# Fitting a minibinder to a Sphingobium chemotaxis protein

The site on this Sphingobium chemotaxis protein mixes oily side chains with polar groups and exposed backbone, spread mostly over strands and loops. A binder has to cover the oily surface while making up for the water it displaces from the polar atoms. Here a helical minibinder of 65 residues takes on that problem. Every structure and binding effect described below is computed, not measured.

Target sequence: MKQLYLFATLAGARVAIAAEEVEAVVRLTDIAPVPGLGRHVAGLSALRSRVLTVIDVAALIHGAATPAERRELAIIADIGGHSYGLMVDEVSDICWVPEGALPLRGRLDPVWMPYARAIVEHEAVPWLLVSPSGFLENGIADQAA

Starting binder: GREQKRLVRSLVSTLRRLFRVFGSVSPEELRRIVKEQLRALAKYFGYSGDEVKEMLAFVEEVLSQ

Here is the predicted structure of the unmutated complex.
Amino acid sequence: MKQLYLFATLAGARVAIAAEEVEAVVRLTDIAPVPGLGRHVAGLSALRSRVLTVIDVAALIHGAATPAERRELAIIADIGGHSYGLMVDEVSDICWVPEGALPLRGRLDPVWMPYARAIVEHEAVPWLLVSPSGFLENGIADQAA
Amino acid sequence: GREQKRLVRSLVSTLRRLFRVFGSVSPEELRRIVKEQLRALAKYFGYSGDEVKEMLAFVEEVLSQ
Repeated sequence: MKQLYLFATLAGARVAIAAEEVEAVVRLTDIAPVPGLGRHVAGLSALRSRVLTVIDVAALIHGAATPAERRELAIIADIGGHSYGLMVDEVSDICWVPEGALPLRGRLDPVWMPYARAIVEHEAVPWLLVSPSGFLENGIADQAA
Repeated sequence: GREQKRLVRSLVSTLRRLFRVFGSVSPEELRRIVKEQLRALAKYFGYSGDEVKEMLAFVEEVLSQ
């Protein structure tokens, strides 16, 4: 089945996200840090009349916070009635893929094992299929430990 | 107005969820954080000092719910 994907570099990896899970791609303004939350919760930002929770996925995946000057771009997803901005390095494309997602093949970096669901081939290279909600669910598990 | 109230409700709802999911917070600390975040975000929306004052008052109403 043909499926529409957004292709992005996220936490240094090529990822694909089903476009239906993406509300928008926005440039971030200043982020207001919130004390008492995990480092992967970069803070709150504004989008029109809405509060946006900004998630630093690189901090979640690699343990190193994204420098403030590189917090430029986010993918917006509505999860459980709340707006989240997942920081990305860049968005490369949005396009239809005729064959859809394929099973994972080859070695996957262990840090991506909790999040990667499949492979989407685009322009002759593999992209890791991920879901925005997956980053929140695993973040919850890490915080509870 | 209506837009300012929506922002306050959204902010309170968001912070309640974040501390439920990713942390914990006392009611007094939540109140302080909500007000600090509202002041920071008001700059991006261009609200006047009087509008912010009204929004801060509305925070107390929302937190009492």

Each variant makes one swap in the binder and is compared with the reference, the best design so far.

## The binder's first helix

Problem: Binder Ser10 only grazes target Val51. What does Ser10 to Phe do?

Solution: Predicted binding is about the same, and the reference stays. The ring rests on Val51, but binder Thr14 loses its contact there and other packing slips, which may cancel the gain.

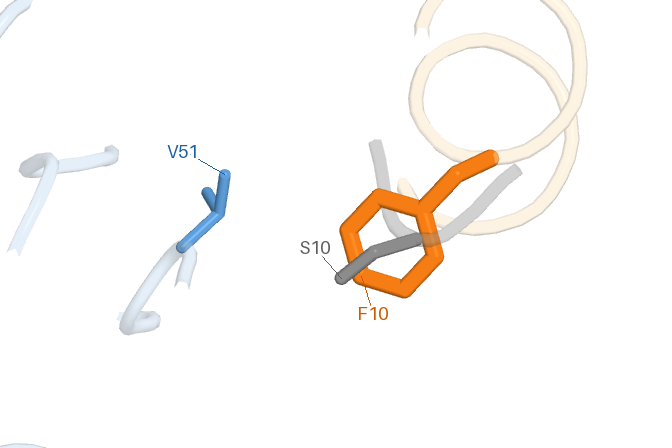
Ser10 to Phe beside target Val51, with the old side chain gray, the new one orange and target residues blue. Here and below, any dashes link polar atoms that lie close in one sampled model; some don't hold up in repeat predictions, and the text doesn't count them.

Problem: Binder Leu18 lies against target Leu37 and Thr53. How does Leu18 to Tyr fare?

Solution: The calculation strongly disfavors it and finds no reliable bound arrangement. The rigid ring may be too bulky for this space.

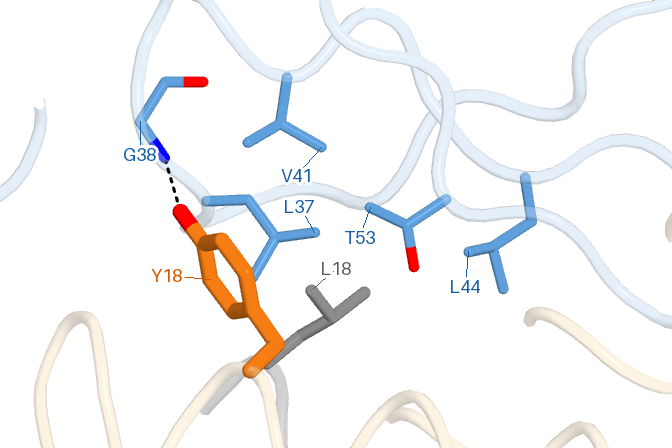
Leu18 to Tyr among target Leu37, Val41, Leu44 and Thr53.

Problem: Binder Arg17 leans on target His82 and hydrogen-bonds to target Tyr84. What follows from Arg17 to His?

Solution: This is a better predicted binder and becomes the reference. Histidine keeps both interactions, while binder Tyr44 loses a hydrogen bond to the target backbone and binder Phe45 leaves target Ser49. The contacts do not explain the gain, though a less flexible side chain may cost less to hold in place.

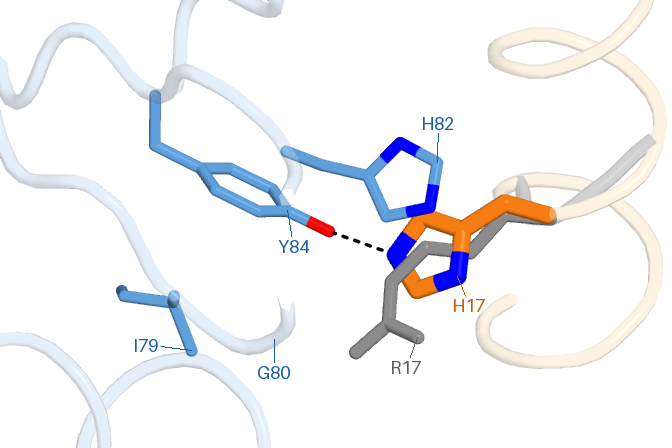
Arg17 to His beside target His82 and Tyr84.

Problem: Binder Leu18 now touches target Tyr84 as well as Leu37 and Thr53. What about Leu18 to Glu?

Solution: The swap is expected to hurt badly, and the binder cannot be placed with confidence. Burying a charge among largely nonpolar neighbors is probably costly.

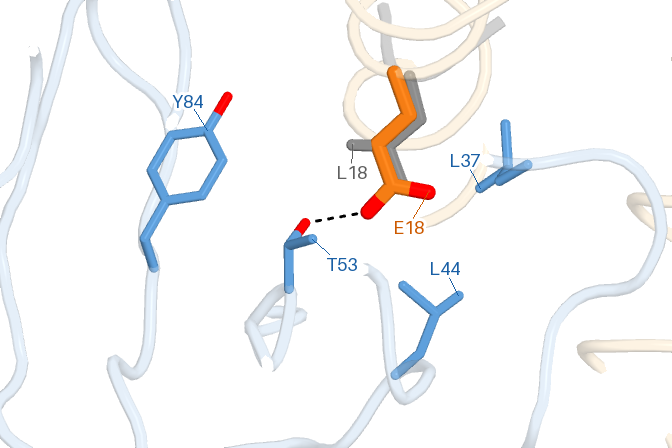
Leu18 to Glu among target Leu37, Leu44, Thr53 and Tyr84.

## The target's loops

Problem: On the binder's second helix, Ile33 rests on target Pro35. How does Ile33 to Met compare?

Solution: The calculation has no clear preference, so isoleucine stays. Methionine also covers Pro35, suggesting that either oily side chain serves.

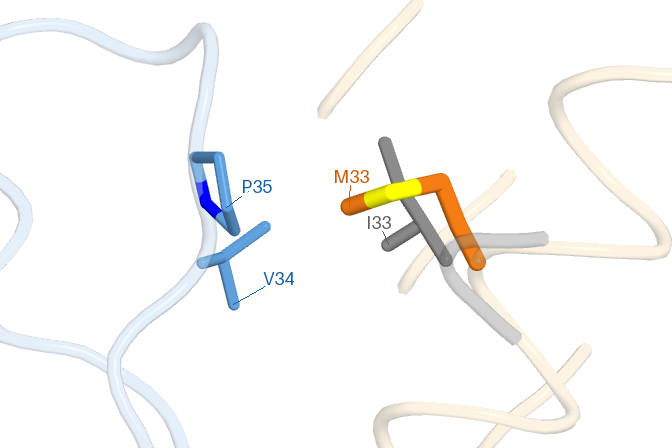
Ile33 to Met near target Val34 and Pro35.

Problem: Early in the first helix, binder Glu3 just brushes target Ser49. What comes of Glu3 to Thr?

Solution: Little change in binding is expected, and the swap is not kept. Threonine's contact with Ser49 is equally faint, so the position probably contributes little.

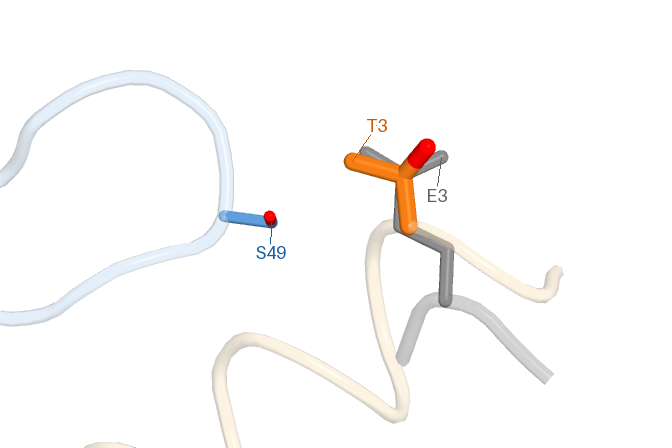
Glu3 to Thr near target Ser49.

Problem: On the second helix, binder Gln37 hydrogen-bonds to the backbone of target Pro33 and touches target Val34 and Leu44. What does Gln37 to Tyr do?

Solution: It gives a far poorer predicted binder, with no trustworthy model of the complex. An aromatic ring may fit badly where the slender glutamine lies against the loop.

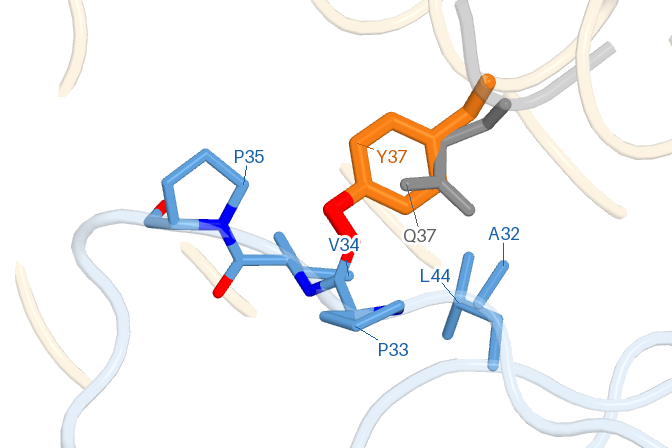
Gln37 to Tyr beside target Pro33, Val34 and Leu44.

## The surface from target Val34 to Tyr84

Problem: Binder Leu18 sits against target Leu37, Thr53 and Tyr84. How does Leu18 to Phe, a ring with no hydroxyl, fare?

Solution: It is heavily disfavored by the calculation, and its placement is uncertain. Since tyrosine behaves alike, the ring's size or shape is a likelier cause than the hydroxyl.

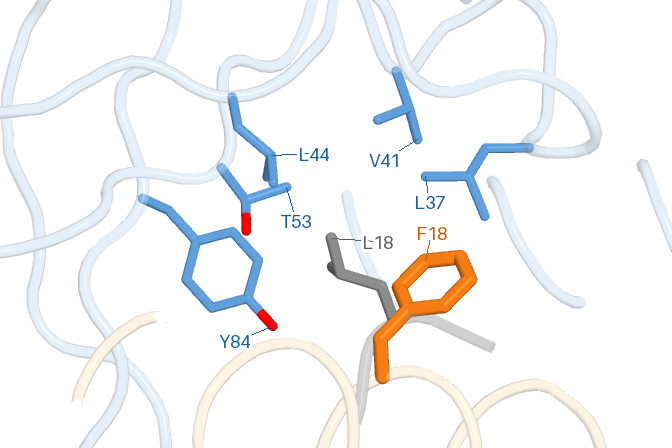
Leu18 to Phe among target Leu37, Leu44, Thr53 and Tyr84.

Problem: Binder His17 contacts target His82 and hydrogen-bonds to target Tyr84. What happens with His17 to Phe?

Solution: The variant is a poorer predicted binder. Phenylalanine still meets His82 but cannot make the bond to Tyr84. Arginine and histidine both make it, which suggests that a polar partner matters here.

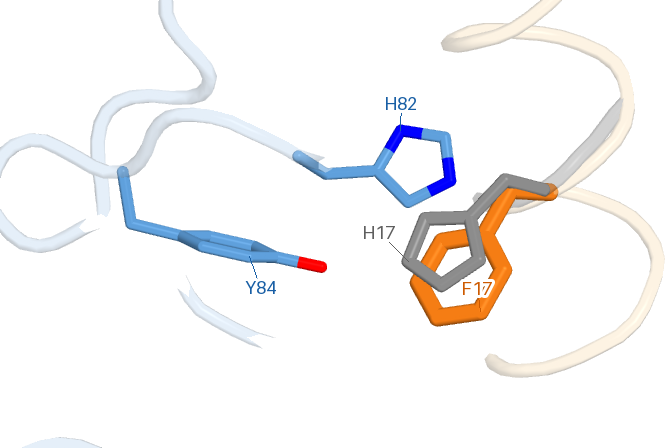
His17 to Phe beside target His82 and Tyr84.

Problem: Leu18 to Gln puts a neutral amide where the binder meets target Leu37, Thr53 and Tyr84. What is the effect?

Solution: It is expected to hurt, though less than glutamate. Glutamine touches Leu37 and Thr53, and hydrogen-bonds to Thr53 and the backbone of target Gly43. These bonds probably fail to repay the cost of taking the amide out of water.

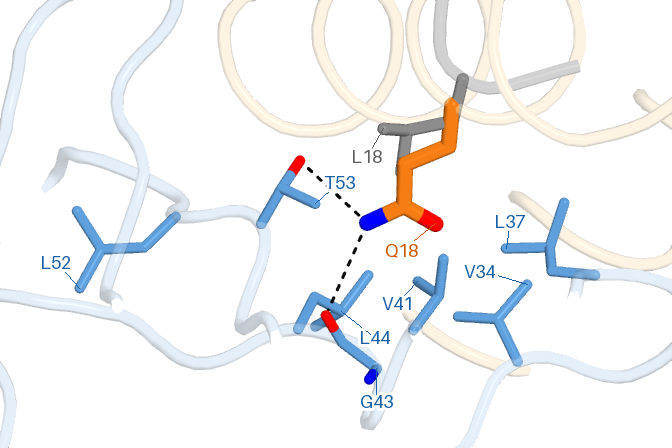
Leu18 to Gln among target Leu37, Gly43 and Thr53.

Problem: Binder Gln37 still bonds to the target's Pro33 backbone and lies on its Val34 and Leu44. How does Gln37 to Phe compare?

Solution: The calculation disfavors it by a wide margin. The ring reaches target Ala32 and Leu44 but gives up Val34 and the hydrogen bond. As with tyrosine, shape may be at fault; this swap cannot separate that from the lost bond.

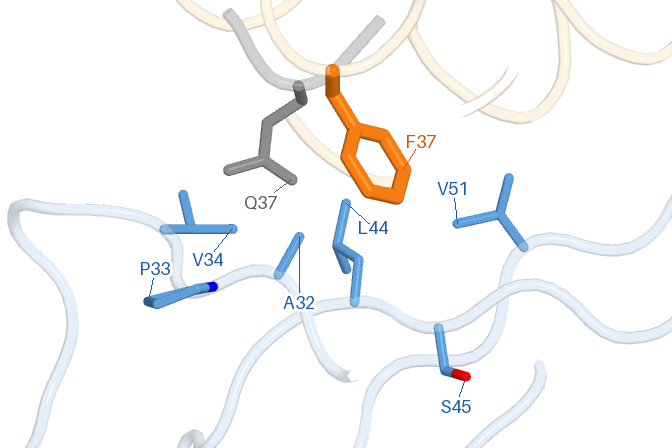
Gln37 to Phe beside target Ala32, Pro33, Val34 and Leu44.

Problem: From the first helix, binder Leu15 presses on target Val34 and Leu44. What does Leu15 to Gln do?

Solution: The result is a much poorer predicted binder, with no dependable bound structure. Those hydrocarbon side chains offer an amide no hydrogen bonds, so the position probably needs to be oily.

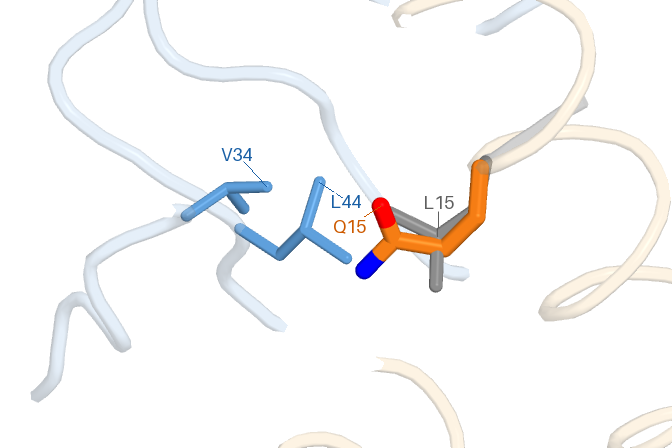
Leu15 to Gln beside target Val34 and Leu44.

Problem: Binder Leu18 remains against target Leu37, Thr53 and Tyr84. What about Leu18 to Met?

Solution: The two are about level in the calculation, and leucine is retained. Methionine touches target Val34, Leu37, Leu44 and Thr53. Being nonpolar and flexible, it plausibly suits a space that rings and polar groups do not.

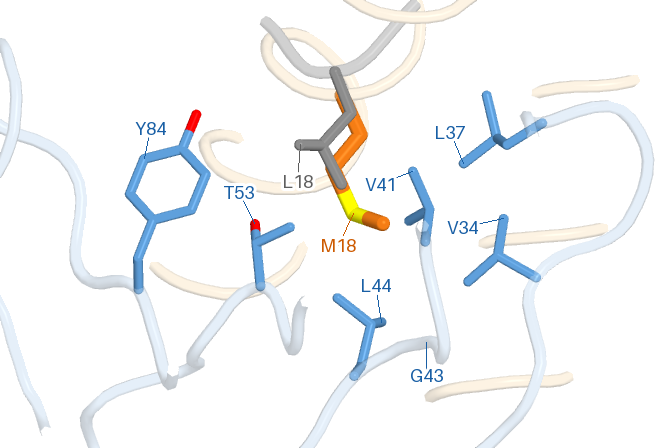
Leu18 to Met among target Val34, Leu37, Leu44 and Thr53.

## The surface from target Pro33 to Val51

Problem: In the current reference, binder Ser10 sits against target Val51. What follows from Ser10 to Asp?

Solution: The swap is expected to help and joins His17 in the reference. Aspartate keeps the contact and adds a hydrogen bond to the Val51 backbone. That bond, which phenylalanine's side chain cannot offer, is the likely source of the gain.

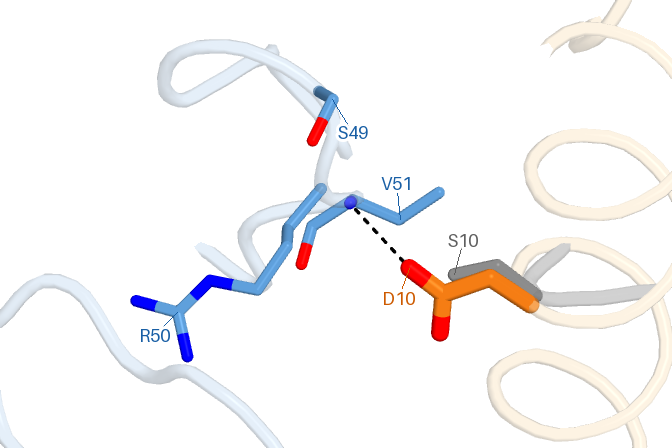
Ser10 to Asp beside target Ser49, Arg50 and Val51.

Problem: Gln37 to Glu replaces the binder amide that bonds to the target's Pro33 backbone beside Val34 and Leu44. How does it fare?

Solution: Predicted binding hardly moves, and glutamine stays. Glutamate loses the hydrogen bond but still lies on Val34 and Leu44. Set against the aromatic variants, this suggests that shape matters more here than the bond.

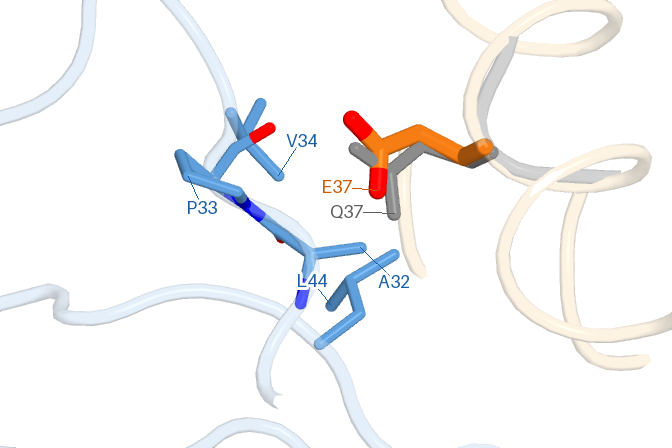
Gln37 to Glu beside target Pro33, Val34 and Leu44.

Problem: On the second helix, binder Phe45 covers target Ala46 and Arg48. What does Phe45 to Leu do?

Solution: It is strongly favored by the calculation and becomes the reference. Leucine itself keeps only Ala46, and some packing by binder Phe19 and Tyr44 is lost. However, binder Arg6 now hydrogen-bonds to target Ser49, binder Leu7 touches that serine, and binder Leu41 reaches target Leu44. The smaller side chain may let both helices settle more snugly.

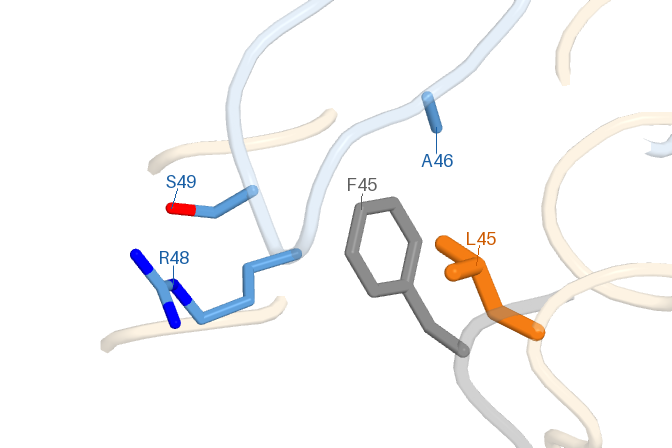
Phe45 to Leu near target Ala46, Arg48 and Ser49.

## The interface as a whole

The best design of the series combines Arg17 to His, Ser10 to Asp and Phe45 to Leu. It is a far better predicted binder than the start, and its interface is modelled with confidence.

Final binder: GREQKRLVRDLVSTLRHLFRVFGSVSPEELRRIVKEQLRALAKYLGYSGDEVKEMLAFVEEVLSQ

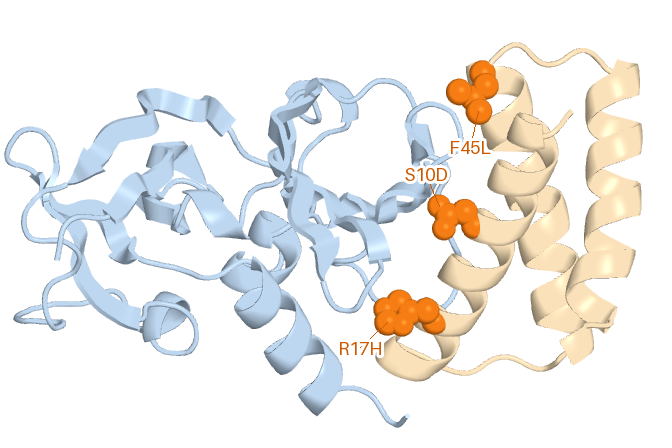
The final complex, with the target pale blue, the binder pale orange and side chains that differ from the start as orange spheres.

The predictions favor an oily center, with binder Leu15 on target Val34 and Leu44, and leucine or methionine at binder position 18 against target Leu37 and Thr53. Binder Phe19 and Phe22 extend this patch, although no variant tests them. Around it, they favor binder His17 bonding to target Tyr84, binder Asp10 bonding to the target's Val51 backbone, a slender glutamine or glutamate at binder position 37, and leucine over phenylalanine at 45.

On the binder, they argue against aromatic rings at 18 and 37, polar side chains at 15 and 18, and a side chain at 17 that cannot hydrogen-bond.